Q: A tryptophan on one strand of the target sits under this nanobody's CDR1 loop. The target is YwqK, the antitoxin of the YwqJK toxin-antitoxin module from Nocardiopsis.

Its sequence is: MNEEGLDYNYDENLTLYKGSPFTGQAVERNSKGNIVELATYKKGIEHGLQKSWHPEGDIKSEGFTNSGIACGVWKSWFPNGQISEETEFDASGNRIYLRQWNISGEITREEYFHERLAPPITPEEQ

The starting nanobody is: QVQLVETGGGLVQPGGSLRLSCAASGFNFRPYAMGWARQVPGKGLEWVSYINAGGRRRYQDSVKGRFTISRDNAKSTVYLQMNSLKPEDTAVYYCATGRGSGGRPVYFDSWGQGTQVTVSS

Predicted structure:
């Protein structure tokens, strides 16, 4: 199903198809007709496999959501197929592990996360 | 490295509209919550709206019904449509990433440079 047939209900925070909560998969296409996004829904909430592609068709991002929350390992890739990021989320959607690469395949960041302990950081403190 | 670049700010009259955009790069945008915050000069930062990875949206009470947050995952972009603008909406608006895919708006990880919105006669 094309994503253009879906509407969002702001009062219920649900994605609808013809007025009803959508269950199934929706795709977004670029101007050339290539699929650039696939989203899986259950009763109007993103649930299951989520994928995106670079404009020329190479995989860009892949992972799973559980009731709107990313879970498990998410991966992304540069257009040349080199992995760009690997991030693990716990069942509550908290980031617990992150690794990033540059386009040449060198690791540029690796981090393990603990419980959030602080209020929001202002832009001046960055 | 994470980059968040806000655009779409400017000067508008009361009752007018603006659409802010935030282009994200340097990270896998798709699984993260995204949000908007604002700062009036000389005052603290306040959250405005956020959207989780699955598209669930939240708004500060003062903007509910006037502002709409959305995301375009294919373009790694988040938007804030601001309608019925009031002088008290005057602020620098910042795009921010969450620390995870959901959670409360109070836990943002990275911020953009901001874009000025001025609502004045």
């Amino acid at each position: 199903m094309n994503e253009e047939g879906l509407d969002y209900n702001y009062d219920e925070n649900l994605t609808l198809y013809k007025g009803s909560p959508f269950t199934g998969q929706a795709v977004e296409r670029n101007s050339k007709g290539n699929i650039v996004e696939l989203a899986t829904y259950k009763k109007g909430i993103e649930h299951g496999l989520q994928k995106s592609w670079h404009p020329e068709g190479d995989i860009k991002s892949e992972g799973f959501t559980n009731s709107g929350i990313a879970c498990g390992v998410w991966k992304s890739w540069f257009p040349n197929g080199q992995i760009s990021e690997e991030t693990e989320f716990d069942a509550s959607g908290n980031r617990i592990y992150l690794r990033q690469w540059n386009i040449s395949g060198e690791i540029t960041r690796e981090e393990y996360f603990h419980e959030r302990l602080a209020p929001p950081i202002t832009p001046e403190e960055q | 490295q994470v980059q968040l670049v806000e655009t779409g700010g400017g000067l508008v009259q009361p009752g007018g509209s603006l659409r802010l955009s935030c282009a994200a790069s340097g990270f896998n945008f798709r699984p993260y919550a995204m949000g908007w915050a604002r700062q009036v000069p000389g005052k603290g930062l306040e959250w405005v709206s956020y959207i989780n990875a699955g598209g669930r949206r939240r708004y500060q009470d003062s903007v509910k019904g006037r502002f709409t947050i959305s995301r375009d995952n294919a373009k790694s972009t988040v938007y804030l449509q601001m309608n019925s603008l009031k002088p008290e909406d005057t602020a620098v608006y910042y795009c921010a990433t969450g620390r995870g895919s959901g959670g409360r708006p109070v836990y943002f990880d990275s911020w953009g440079q901001g874009t000025q919105v001025t609502v004045s006669s």

How do they meet?

A: All structures and binding outcomes here are computed, not measured. Numbering runs sequentially along each chain, without an antibody scheme. That tryptophan is target Trp74, and binder Arg30 and Pro31 rest against it. CDR2 reaches target Tyr8, Tyr10, Asn13 and Gly68, while CDR3 meets Ala70 and Gly93. Each mutant is built on the running best and compared with it.

Q: How does the binder replacement G103N alter the interaction?

A: The predicted interaction is enhanced, and this mutant becomes the running best. In CDR3, Gly103 has no stable contact, whereas asparagine just brushes target Ile69. Binder Arg99 also comes near the like-charged target Arg95, which would normally be unfavorable, so the contacts do little to explain the gain.

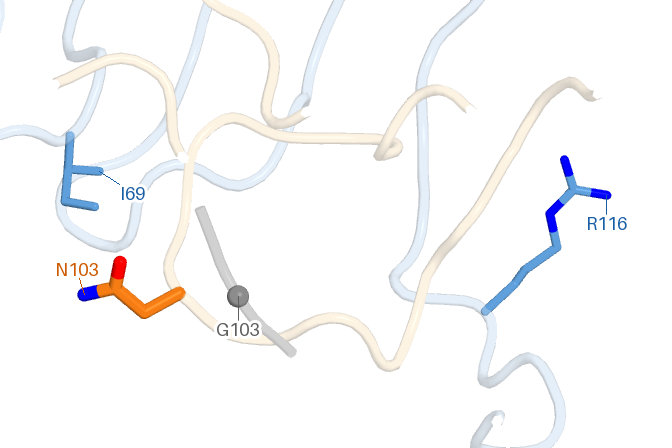
G103N beside target Ile69 and Arg116, with the old residue gray, the new one orange and target residues blue. Only one of the repeated predictions is pictured each time, with dashes for its possible hydrogen bonds; the description keeps to bonds found in a majority of the models.

Q: What is your verdict on N28M with R56Y: a help, a hindrance or neither?

A: A predicted help, and both are carried forward. In CDR1, Met28 gives up asparagine's hydrogen bond to target Ser61, but lies against Ser61, Trp74 and Lys75 as well as the earlier Ser76 and Glu85. In CDR2, Tyr56 rests on target Asn13 as arginine does. Methionine's broader packing is a plausible cause, though this pair alone cannot assign the credit.

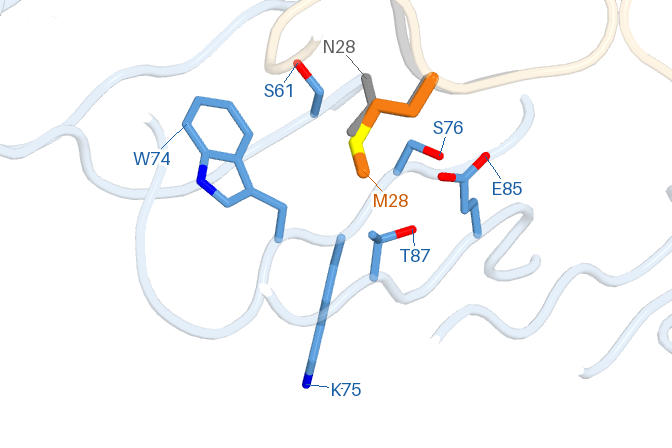
N28M among target Ser61, Trp74, Lys75, Ser76 and Glu85.

Q: Is P31V expected to keep, gain or lose binding?

A: It is expected to lose a great deal. Valine still meets target Trp74 and Phe89, but binder Arg30 slips off target Gln50, and binder Ser101 loses a hydrogen bond to the backbone of target Gly93. Proline's ring may hold CDR1 in a shape that a merely hydrophobic residue cannot.

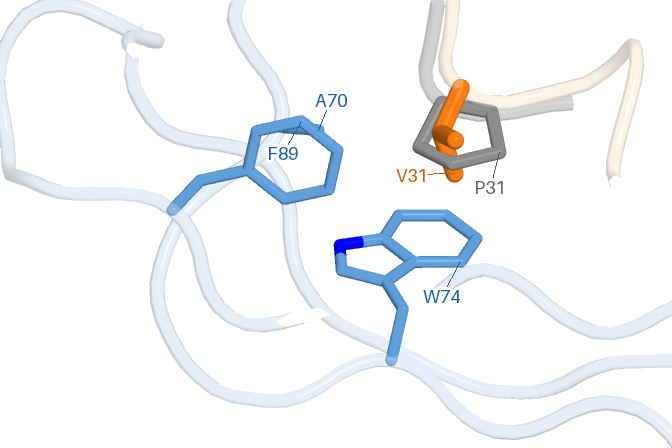
P31V beside target Ala70, Trp74 and Phe89.

Q: Would you expect G26H to help the binder engage?

A: No, predicted engagement seems unaffected, so glycine stays. This CDR1 position trades a backbone hydrogen bond to target Gln100 for a glancing touch, suggesting that the bond contributes little.

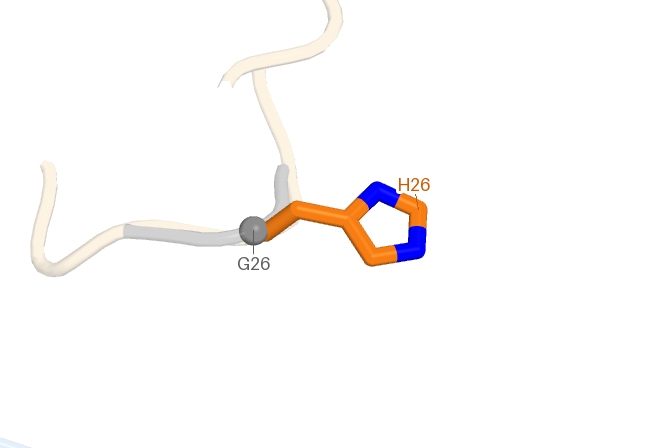
G26H, with no target residue near enough to be drawn.

Q: Is M28F an upgrade or a downgrade?

A: A large predicted downgrade. Phenylalanine touches the same target residues as methionine and keeps the backbone hydrogen bond to Glu85, but binder Arg30 loses both its hydrogen bond and its packing with target Gln50. A rigid ring may fit these strands less comfortably than a flexible chain.

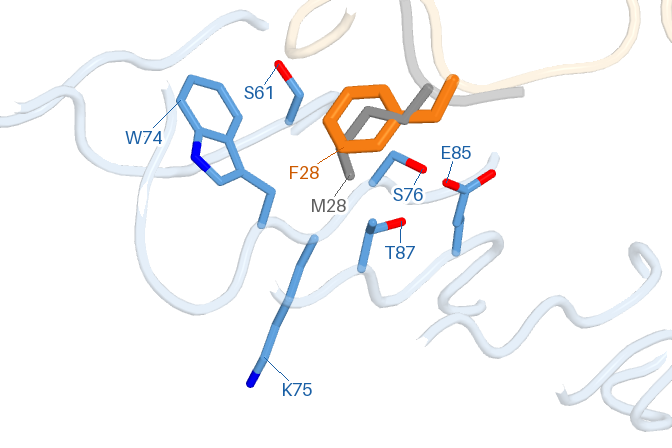
M28F among target Ser61, Trp74, Lys75, Ser76 and Glu85.

Q: How do Y32N and V106H together alter the interaction?

A: They leave it essentially unaltered in the prediction, and neither is kept. In CDR1, Asn32 retains a hydrogen bond to target Arg95, but lacks tyrosine's bond to Glu85 and its packing against Phe89 and Arg95. In CDR3, His106 grazes the target's tail, much as valine does. New contacts from binder Ser101 to target Phe89 and binder Tyr107 to target Leu117 may compensate.

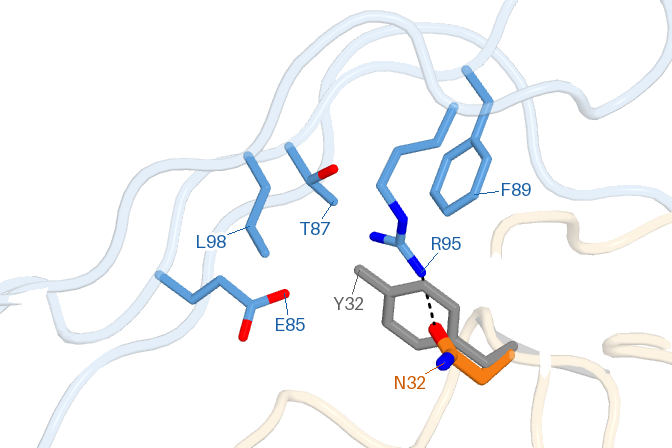
Y32N near target Glu85, Phe89 and Arg95.

Q: Is P31N a help, a hindrance or neither?

A: A severe hindrance, by prediction. Proline sits against target Trp74 and Phe89, whereas this mutant cannot be placed reliably on the target, so its contacts are unknown. A polar amide probably suits that aromatic patch poorly, and it lacks proline's backbone restraint.

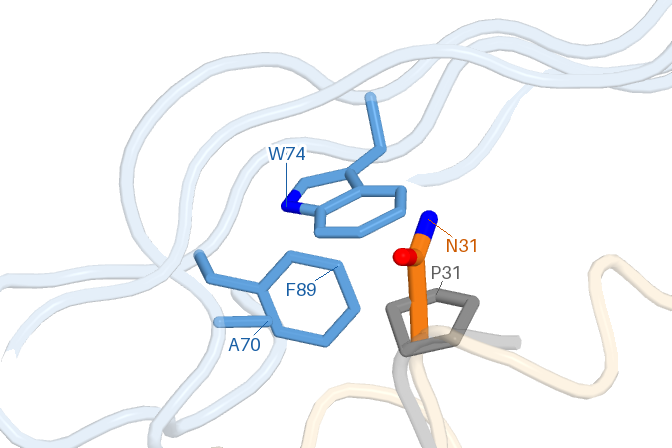
P31N laid onto the earlier design's pose, near target Ala70, Trp74 and Phe89.

Q: Should P31L with G54V keep, gain or lose binding?

A: It is predicted to lose heavily. No trustworthy bound arrangement emerges. The pair replaces both the proline on the aromatic patch and the CDR2 glycine whose backbone bonds to that of target Gly68. The other Pro31 mutants suggest that losing proline could suffice, but valine's share is unknown.

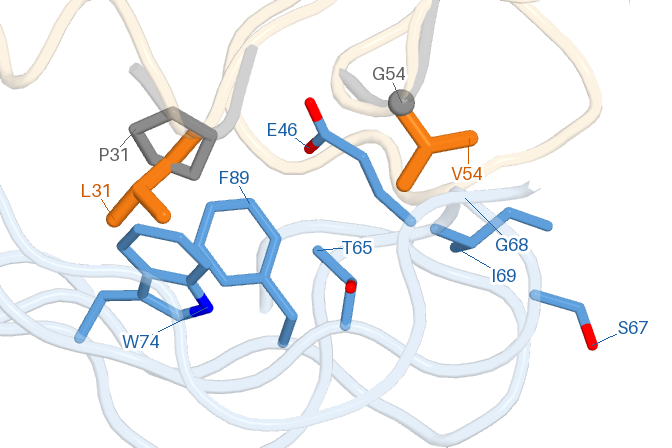
P31L and G54V laid onto the earlier design's pose, near target Glu46, Gly68, Trp74 and Phe89.

Q: Would G54S help the binder engage?

A: No, modelled engagement is about the same, and Gly54 stays. Serine hydrogen-bonds to target Glu46 and the backbone of Gly68, and binder Tyr94 and Tyr107 gain packing on the target's tail. However, binder Arg30 lets go of target Gln50, and binder Ser101 loses a bond to target Gly93. The gains and losses appear to cancel.

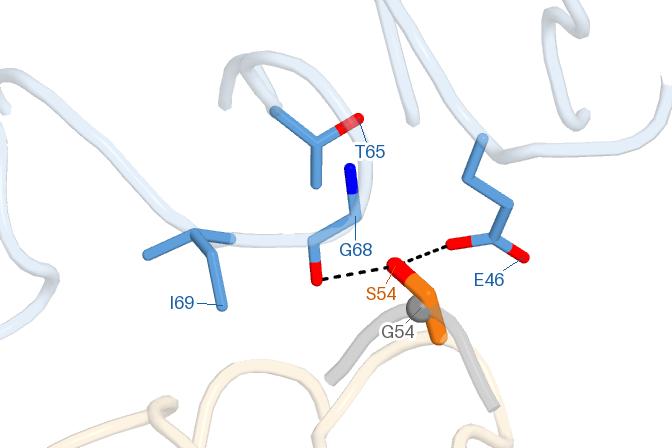
G54S beside target Glu46, Thr65, Gly68 and Ile69.

Q: Is G54T with R99K an upgrade or a downgrade?

A: A steep downgrade in predicted binding. Thr54 lies against target Glu46 and Gly68 and bonds to the latter's backbone, without serine's bond to Glu46. In CDR3, Lys99 still contacts target Arg95, but their hydrogen bond no longer joins backbone to backbone. Binder Ser101 also loses a bond to target Gly93. Threonine's branching or the altered CDR3 pairing could be responsible.

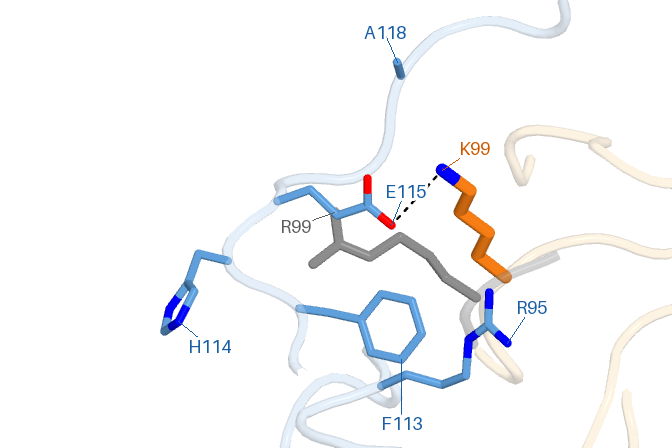
R99K near target Arg95, Phe113, His114 and Glu115.

Q: What does R58L do to the interaction?

A: It leaves the computed interaction about the same and is not adopted. Neither arginine nor leucine makes a lasting target contact at this CDR2 position, which probably explains why the charge matters so little.

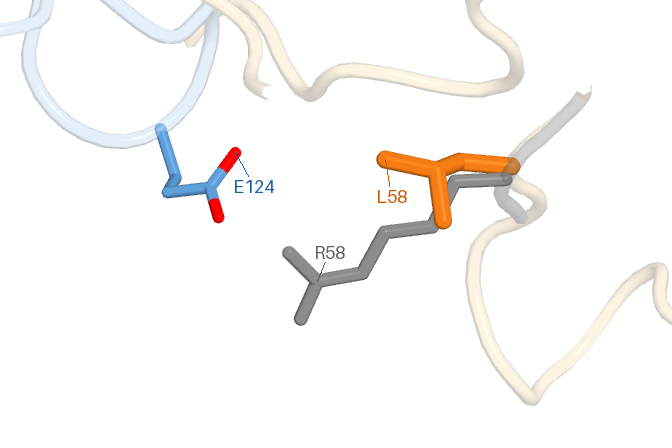
R58L with target Glu124.

Q: What is your verdict on F27D?

A: A major predicted hindrance. Phe27 in CDR1 only skims target Glu85 and Gln100, yet the mutant has no dependable placement. The ring may support the loop from within, and aspartate would also bring negative charge near target Glu85.

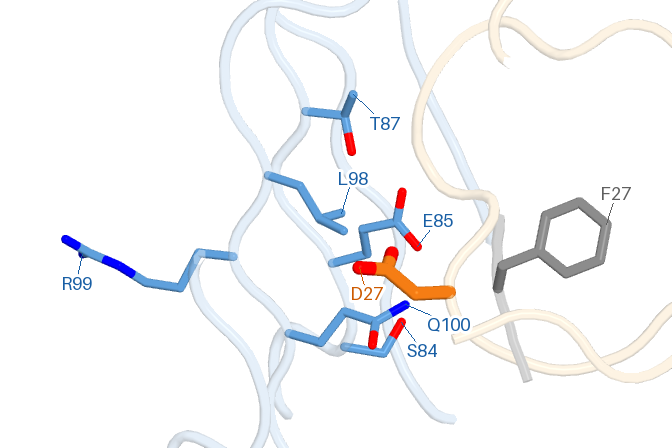
F27D laid onto the earlier design's pose, near target Glu85, Thr87, Leu98 and Gln100.

Q: Is R57Y likely to keep, gain or lose binding?

A: It is expected to lose binding. Arg57 in CDR2 lies along target Tyr8 and Tyr10 and hydrogen-bonds to Tyr8. Tyrosine keeps that packing and adds Asn13, but bonds to the backbone of Tyr10 instead. Binder Thr68 leaves target Tyr10, and binder Ser101 loses a bond to target Gly93. A positive charge may suit these aromatic rings better than another ring does.

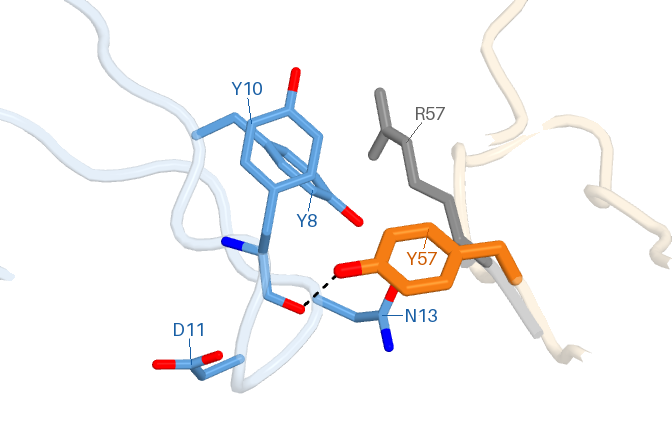
R57Y beside target Tyr8, Tyr10, Asp11 and Asn13.

Q: Would you expect Y56L with G100A to help engagement?

A: No, the pair is predicted to hinder it. Leu56 keeps tyrosine's contact with target Asn13. In CDR3, Ala100 presses on target Gly93, which glycine only brushes, and binder Gly102 gains a backbone bond to target Ser92. However, binder Tyr32 and Arg99 lose hydrogen bonds to target Arg95, as does binder Ser101 to target Ala70. The added methyl may shift CDR3, though neither replacement is tested alone.

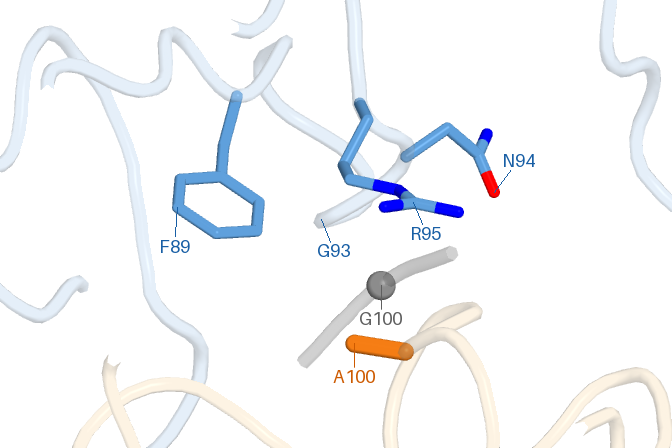
G100A near target Phe89, Gly93, Asn94 and Arg95.

Q: Is A53Y with G55W an upgrade or a downgrade?

A: A predicted downgrade. In CDR2, alanine's light touches give way to tyrosine packing against target Glu46, Gln50, Thr65 and Trp74. Trp55 keeps glycine's backbone bond to target Tyr8 and adds packing on Tyr8 and Glu46. Binder Arg30 loses its salt bridge to that glutamate, so the rings may crowd out something worth more than they add.

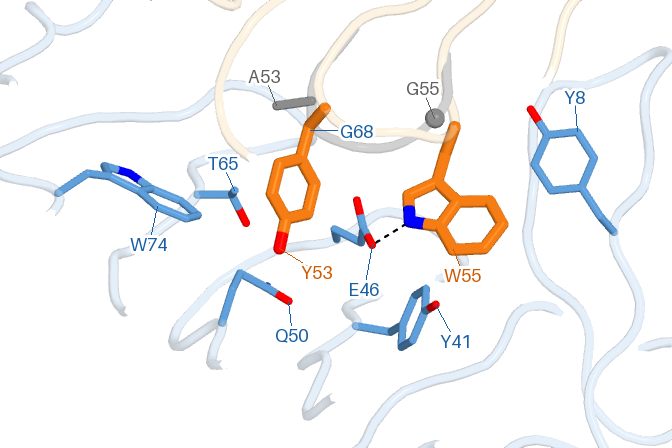
A53Y and G55W among target Tyr8, Glu46, Gln50, Thr65 and Trp74.

Q: How does N52Q alter the interaction?

A: The modelled interaction is enhanced, and Gln52 joins the running best. Asparagine at this CDR2 position grazes target Gly68 and Ile69, and glutamine only Ile69, while binder Tyr32 loses its hydrogen bond to target Glu85. These contacts do not account for the improvement.

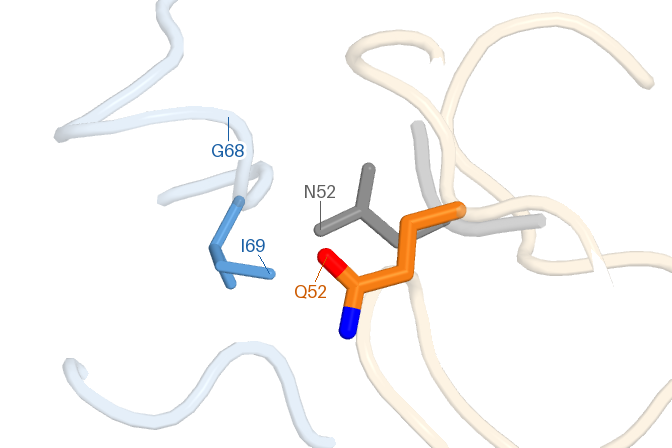
N52Q beside target Gly68 and Ile69.

Q: Is M28N a help, a hindrance or neither?

A: A predicted hindrance, so methionine stays. Asparagine regains its hydrogen bond to target Ser61 but loses packing against Trp74 and Lys75. Elsewhere, binder Ser76 bonds to target Lys60, and binder Arg99 nears the positive charge of target Arg95. This reversal isolates position 28 and suggests that methionine's reach is worth more than the polar bond.

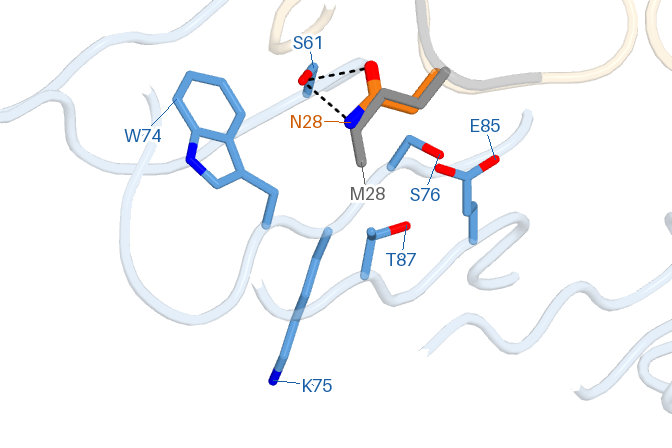
M28N among target Ser61, Trp74, Lys75, Ser76 and Glu85.

Q: Which design comes out best overall?

A: The one carrying N28M, N52Q, R56Y and G103N. Its predicted binding is far better than the starting design's, with moderate confidence in the modelled interface.

Its sequence is: QVQLVETGGGLVQPGGSLRLSCAASGFMFRPYAMGWARQVPGKGLEWVSYIQAGGYRRYQDSVKGRFTISRDNAKSTVYLQMNSLKPEDTAVYYCATGRGSGNRPVYFDSWGQGTQVTVSS

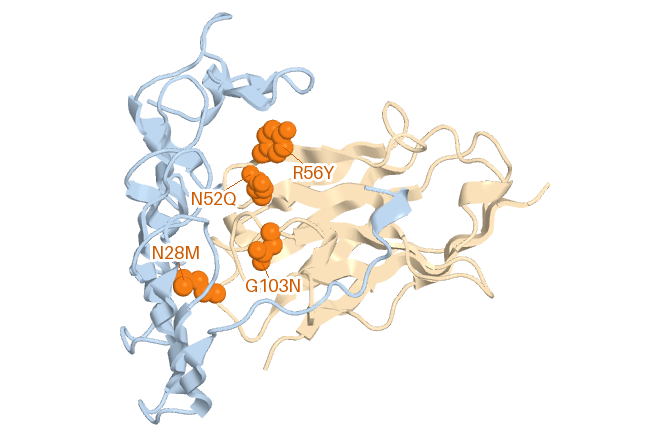
The whole final complex, with the target pale blue, the binder pale orange and side chains that differ from the start as orange spheres.

Q: What does this target want from a binder?

A: The predictions favor a CDR1 fitted around target Trp74 and Phe89, with flexible, hydrophobic methionine at 28, proline at 31 and Phe27 retained. Binder Arg30 forms salt bridges with target Glu37 and Glu46, and binder Tyr32 meets target Phe89 and Arg95.

In CDR2, they favor glycine or serine at 54 beside target Gly68, arginine at 57 against target Tyr8 and Tyr10, and, for unclear reasons, glutamine at 52. Tyr56 is kept without proof of its own benefit. In CDR3, binder Arg99 and Ser101 bond to the target backbone at Arg95, Ala70 and Gly93, and polar Asn103 ends up hydrogen-bonded to target Asn94.

The predictions argue against replacing binder Pro31, and against aspartate at 27, phenylalanine or asparagine at 28 and tyrosine at 57. They also disfavor large rings at 53 and 55 together, G54T with R99K, and Y56L with G100A. Extra contact seems a poor trade when it disturbs the salt bridges and backbone bonds already in place.